A site made entirely of loops sets a binder a difficult chemical problem: it must match aromatic rings, charges of both signs and backbone groups with no regular helix or strand to lie against. The target, a DUF427 domain-containing protein, presented such a site to a helical minibinder of 69 residues.

Target sequence: MSSSMTKQKLNPRNFPRPPSCEKTPRHLEVKWPNGDTIAETKEAYWVLETFHPPTYYLPPSSLKLPLSKNSHGSFCEWKGRASYYDIKDPDGQEVRSRIWSYDNPTGGFKDIKDYLSFYAGPWDCYVDGEKVEAQPGDFYGGWMTNDIEREHVKGAPGTRHCQATSATSPCPFPTTQTA

Starting binder: EYEELKKLFEKFIKEMAKKLGVDLSELKEYFDLAVKHLDEFKEFVEENGGLDSSDVMDFLNYIYSKENQ

Here is the predicted structure of the unmutated complex.
């Protein structure tokens, strides 16, 4: 029997900044609620960044369904401009902007060029068979699993969060207290 | 007061463009949104405390998403 040592809890407070980007041996699945597979792989990368659960990036070859790139974009301080995609659900309805990639990643993220990352829903996501929960507030696309310490995870901007704070990059803006 | 925050956003956007190796024009839309939403930014800072440069970029992405949905 292989060692079944309890997985060490991962604490997002200890994740690096700048974020790391490394291969993970974890088995990832993204499935419609009816059980149909959207993507499956053991060849993903995971990006670990302070105050976020892991964000997984799956190779394009793992995808079972076509995607349509849309005009939605965002910028990541570390990876550059993200592109977003639409996909049709089993009823033929569009699910918009719940999948993204970096077409021209910057910095040390070239290994995930064109890799796909998924929000935790509306589909079911699994890491090594464990169902994933969305990062609080459903703005950030990190995947919450039981091995992640929850109190160090950011929620959506403008909502109350856990007590997570960054100590590695001082805020360039003053506190908003008026005199 | 708005002029001080505007200058800080100008500096932030310039430094971000340099860091990412992108042309300043690619981030101009985000700068314009930041200036338009300074009151929301103040509220965001108060609710989150302890912000860093990544948090500021995330705020800009959040506002951009709201305006384009």
């Amino acid at each position: 029997m292989s060692s079944s040592m309890t997985k060490q809890k991962l604490n997002p407070r200890n994740f690096p900044r700048p974020p790391s980007c490394e291969k993970t041996p974890r088995h990832l699945e993204v499935k419609w609620p009816n059980g149909d597979t959207i993507a499956e792989t053991k060849e993903a990368y995971w990006v670990l960044e302070t105050f976020h659960p892991p964000t997984y990036y799956l190779p394009p070859s793992s995808l079972k369904l076509p995607l349509s790139k849309n005009s939605h974009g965002s910028f990541c301080e570390w990876k550059g401009r993200a592109s977003y995609y639409d996909i049709k659900d089993p009823d033929g309805q569009e699910v918009r902007s719940r999948i993204w990639s970096y077409d021209n990643p910057t910095g040390g993220f070239k290994d995930i060029k064109d890799y796909l990352s998924f929000y935790a829903g509306p589909w079911d996501c699994y890491v090594d068979g464990e169902k994933v929960e969305a990062q609080p507030g459903d703005f950030y696309g990190g995947w919450m699993t039981n091995d992640i310490e929850r109190e160090h995870v950011k929620g959506a901007p403008g909502t109350r969060h856990c007590q997570a704070t960054s100590a590695t990059s001082p805020c360039p803006f003053p506190t908003t207290q008026t005199a | 007061e708005y002029e001080e925050l505007k200058k800080l956003f100008e500096k932030f956007i310039k430094e971000m463009a340099k860091k990412l190796g992108v042309d300043l024009s690619e981030l101009k839309e985000y700068f314009d949104l930041a200036v338009k939403h300074l009151d929301e930014f103040k509220e965001f800072v108060e609710e989150n405390g302890g912000l860093d440069s990544s948090d500021v970029m995330d705020f800009l992405n959040y506002i951009y998403s709201k305006e384009n949905q």

All structures and effects described here came from a structural model and, however plausible, remain unverified predictions.

The first candidate carried Y62→V in the binder's third helix, and recognition of the target was predicted to deteriorate. Neither it nor the starting design could be placed reliably on the target, so no contacts explained the cost of the smaller side chain. Y62 was retained.

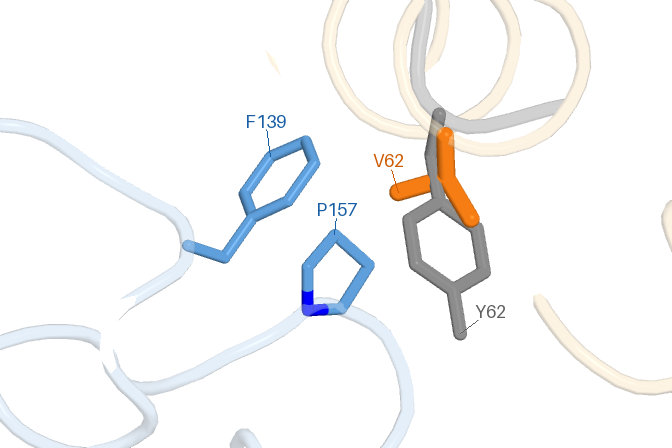
Y62→V is shown near target F139 and P157, with the old side chain in gray, the new one in orange and target residues in blue. The close-ups each come from a single predicted structure, whose polar contacts are dashed; the text goes by what most predictions agree on, which may be fewer bonds.

With D52→H, in the loop before the third helix, the modelled complex appeared less stable than that of the starting design. The change removed a negative charge, but the binding mode remained uncertain and offered no explanation. D52 stayed.

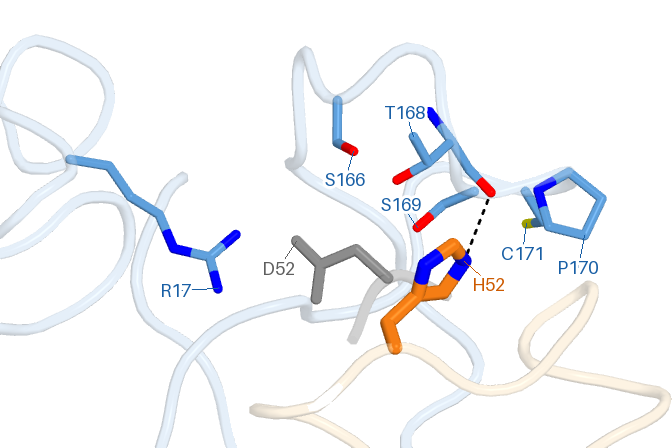
D52→H is shown with target R17, S166 and T168 to C171.

K42→D, in the second helix, was predicted to be highly favorable, and this candidate became the best design so far. The binder now took up a defined position, although D42 made no lasting contact with the target. Reversing the charge may have suited a site bearing several basic residues, or altered the binder's own conformation, but no direct interaction accounted for the gain.

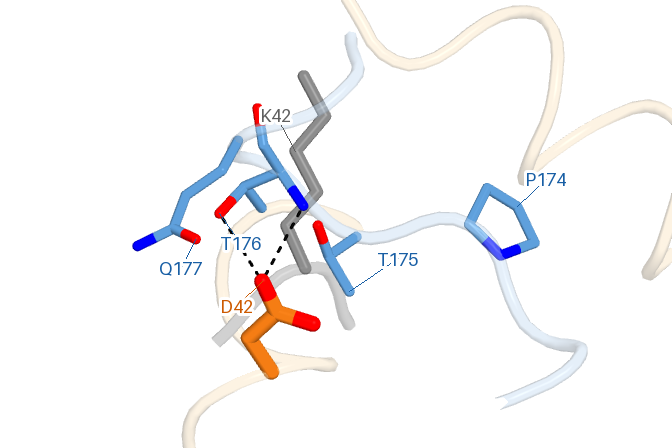
K42→D is shown with target P174, T175, T176 and Q177.

When the loop change L51→T was added, the target was expected to be held far more weakly. Binder L51 had rested against target F51 and R160, whereas the threonine candidate had no well-defined placement. The shorter, more polar side chain probably could not replace that packing, and it was dropped.

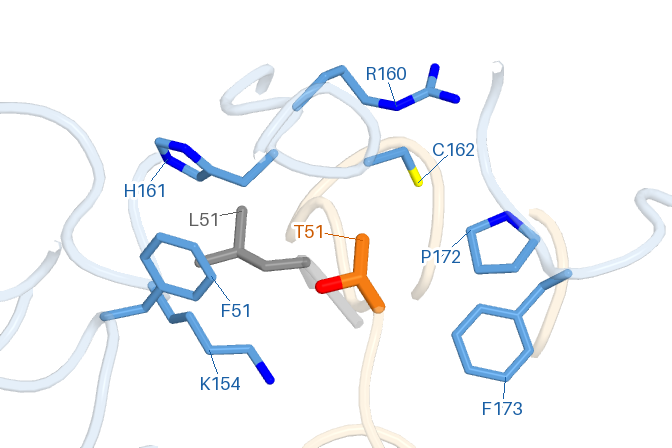
L51→T is overlaid on the earlier pose, among target residues including F51, K154 and R160.

With Y62→K, predicted recognition improved, and the change was carried forward. Lysine lay against target F139 as tyrosine had, while the binder shifted and its F44 lost contact with that ring. A long, positively charged side chain can suit an aromatic face, which might explain why lysine helped where the short valine had not, although valine was tried before D42 was present.

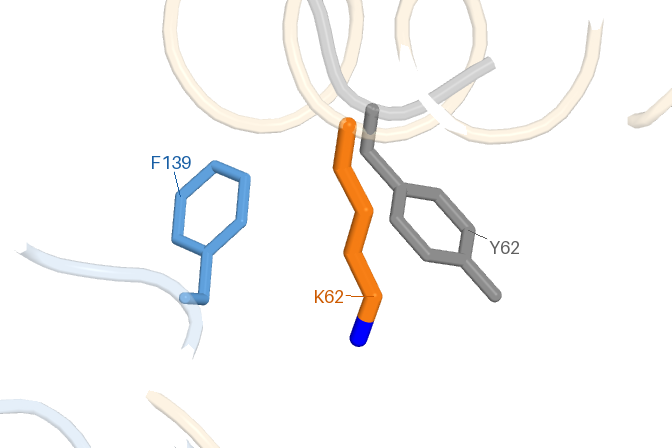
Y62→K is shown beside target F139.

Carrying F44→L in the second helix, the computed complex appeared less stable than the best design so far. F44 had only grazed target Y140, and leucine made no persistent contact. New interactions arose elsewhere, including a salt bridge from binder D58 to target K154, but binder Y30 lost its packing against target S74. The larger ring may have helped position the helix, and it was kept.

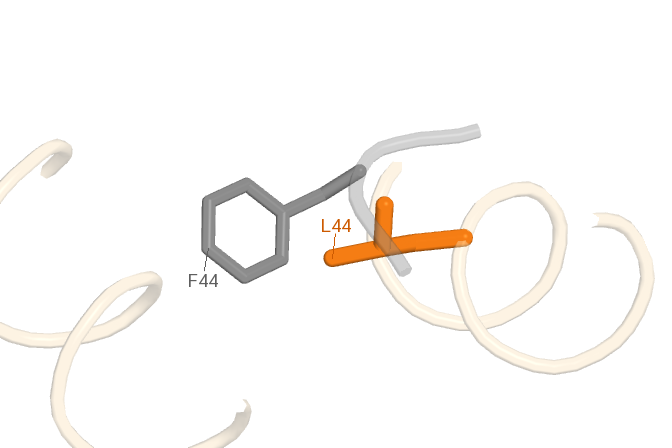
F44→L is shown with the old binder overlaid on the new pose and no target residue close enough to draw.

L51→Y was computed to be favorable and joined the best design so far. Since the shift that accompanied K62, L51 had merely brushed target C162, Q163, C171 and P174, whereas tyrosine packed against target R160, plausibly because a flat ring suits an arginine side chain. The binder also moved again: its F44 regained target F139 and its N48 formed a backbone hydrogen bond with target G155, while its S53 and S54 lost hydrogen bonds to target E77. The gain may have reflected this whole rearrangement.

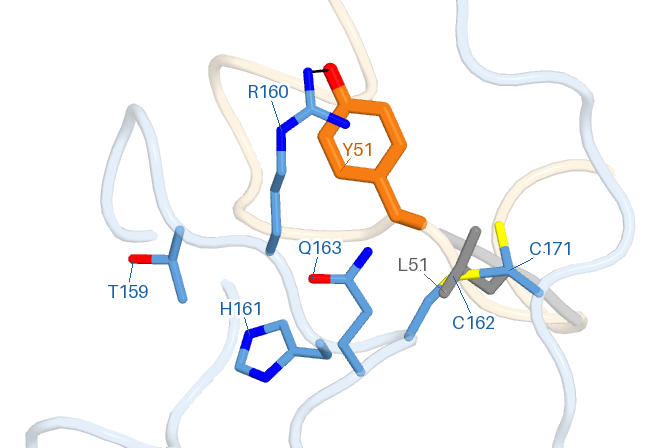
L51→Y is shown with target T159 to Q163 and C171.

With L60→M in the third helix, the target was predicted to be held about equally tightly, and the change was not adopted. Neither side chain engaged the target consistently. Binder Y51 lost its packing against target R160 at no evident cost, suggesting that this contact alone did not explain the benefit of tyrosine.

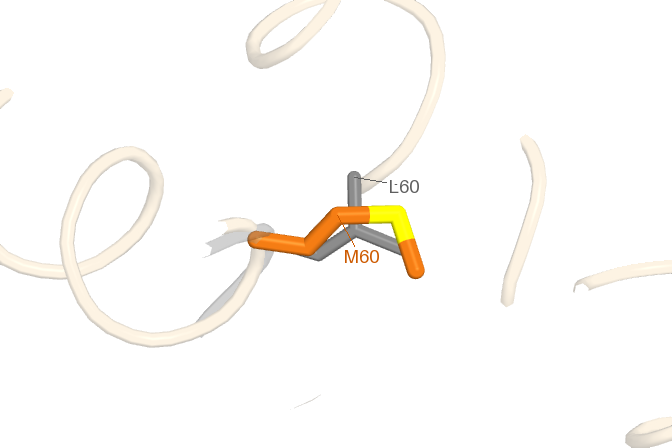
L60→M is shown with no target residue within drawing distance.

After E46→A in the second helix, modelled recognition deteriorated. Glutamate had made only glancing contact with target A156 and P157. Alanine settled against target H161, but the binder shifted and its Y51 came away from target R160. Because the preceding candidate had tolerated that same loss, the contacts did not clearly explain the decline. E46 remained.

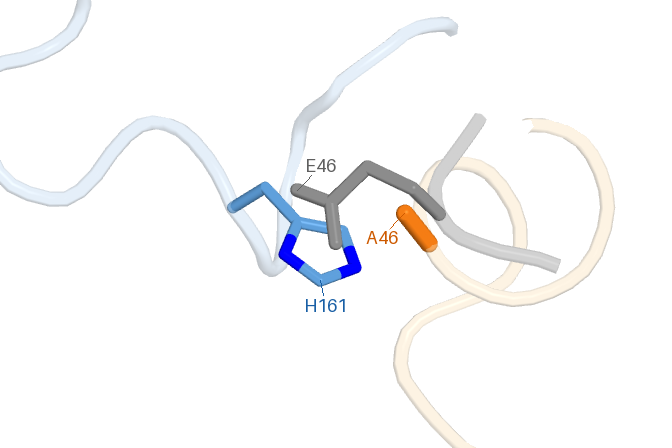
E46→A is shown near target H161, with the old binder overlaid on the new pose.

With the loop change G49→Y, the predicted complex appeared far less stable. Glycine had lightly touched target K154, A156, T159 and H161, and with tyrosine the binder could no longer be placed reliably. The ring may have found no room, or the loop may have needed a backbone shape that glycine adopts easily. The change was discarded.

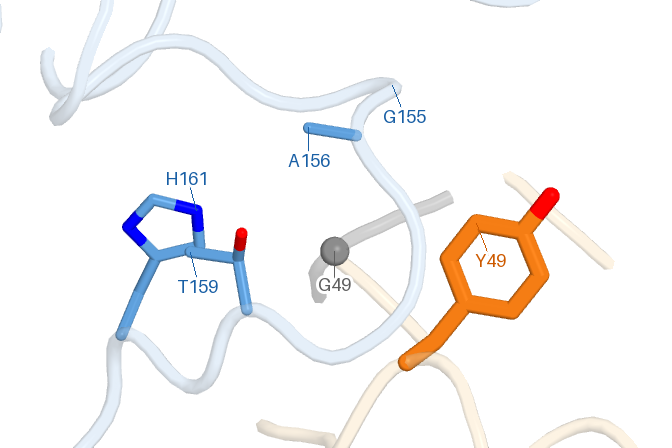
G49→Y is overlaid on the earlier pose beside target G155, A156, T159 and H161.

Y30→I, in the second helix, was predicted to be strongly unfavorable and was set aside. Y30 had packed against target S74 and F75 and hydrogen-bonded to the backbone of target G73. The isoleucine candidate had no dependable binding mode, probably because it lacked both the ring and the hydroxyl.

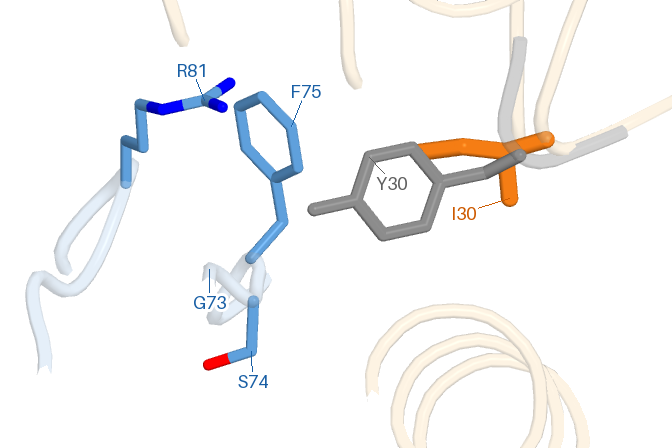
Y30→I is overlaid on the earlier pose beside target G73, S74, F75 and R81.

With Y51→E, the target was expected to be held much more weakly, so tyrosine stayed. In place of the contact with target R160, glutamate formed salt bridges with target R17 and K154 and packed against target F51 and K154. However, binder D52 lost its own bridge to K154, and binder E26 and N48 lost their packing against target F75 and Y140, respectively. The new acid seemed to compete with its neighbor and unsettle the wider interface.

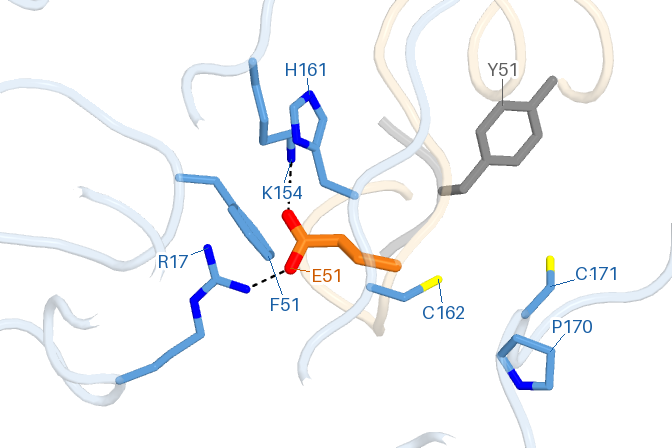
Y51→E is shown among target residues including R17, F51 and K154.

When G49→W was made, predicted recognition deteriorated sharply, and glycine was retained. Its light contacts around target A156 gave way to an uncertain placement, as they had with tyrosine. Both results suggested that this position could not accommodate a bulky ring, though small replacements were not tried.

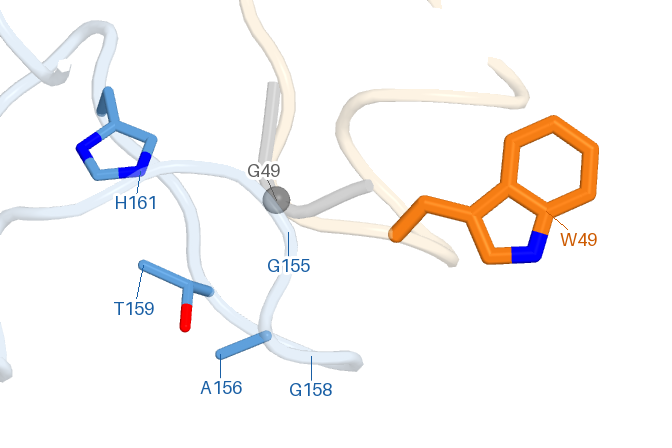
G49→W is overlaid on the earlier pose beside target G155, A156, G158, T159 and H161.

Carrying E26→Q in the second helix, the modelled complex appeared far less stable than the best design so far. Glutamate had lain against target F75 and formed a salt bridge with target R81. Glutamine, similar in size but neutral, lost the bridge and scarcely reached F75. New contacts elsewhere, with target E77, H161 and C171, did not compensate, implying that the charge mattered. E26 was kept.

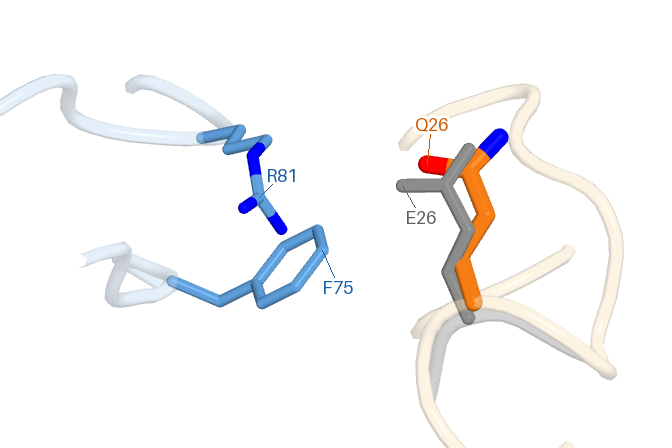
E26→Q is shown with target F75 and R81.

L20→D, in the first helix, was computed to be highly unfavorable and was not kept. Leucine had covered target G80, while the aspartate candidate found no settled position. A carboxylate would probably be costly to bury there and might also be repelled by nearby target E77.

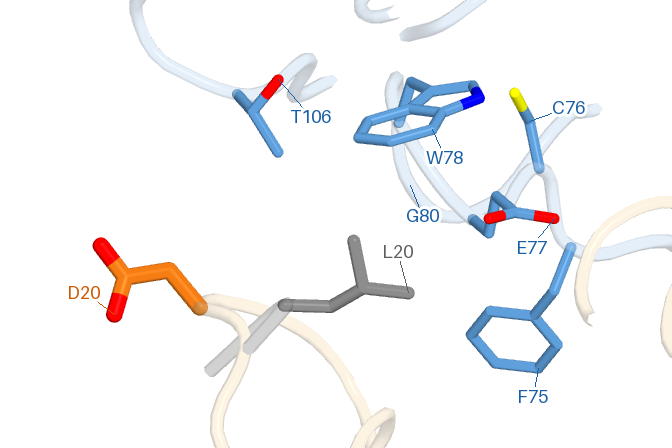
L20→D is overlaid on the earlier pose among target residues including E77, W78 and G80.

The best design overall combined K42→D, Y62→K and L51→Y. It had a confidently modelled interface and was predicted to bind far better than the starting design.

Final binder: EYEELKKLFEKFIKEMAKKLGVDLSELKEYFDLAVKHLDEFDEFVEENGGYDSSDVMDFLNKIYSKENQ

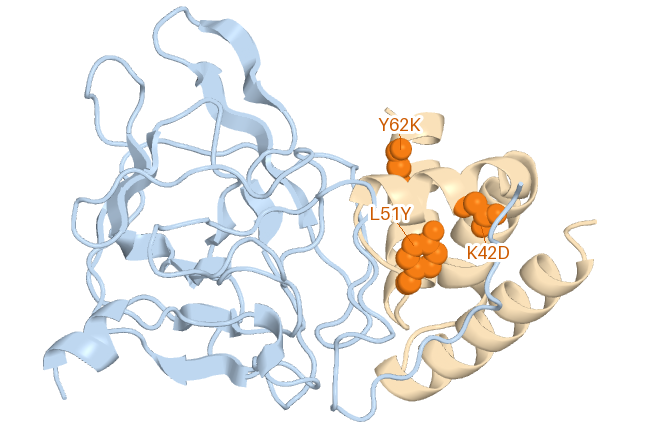
The final complex is shown with the target in pale blue, the binder in pale orange and the side chains that differ from the start as orange spheres.

Taken together, the predictions favored a binder that covered the target's aromatic loops and met its basic residues with well-placed acids. The target loop around F75 was served by a hydrophobic side chain at binder position 20, an acid at 26 and a hydrogen-bonding ring at 30, with further nonpolar packing from binder M16, V22, L27 and M57. Target F139 and Y140 were covered by binder F44, N48, D58 and K62, with phenylalanine preferred to leucine at 44 and lysine to tyrosine at 62. Binder D52 paired with target R17 and K154, and binder D55 also bridged to K154.

The predictions further favored glycine at binder position 49, tyrosine at 51 and acids at 42 and 46, although those acids made little or no direct contact. They argued against bulky rings at 49, threonine or an extra acid at 51, histidine at 52, valine at 62, an acid at 20, and removal of either the charge at 26 or the tyrosine at 30.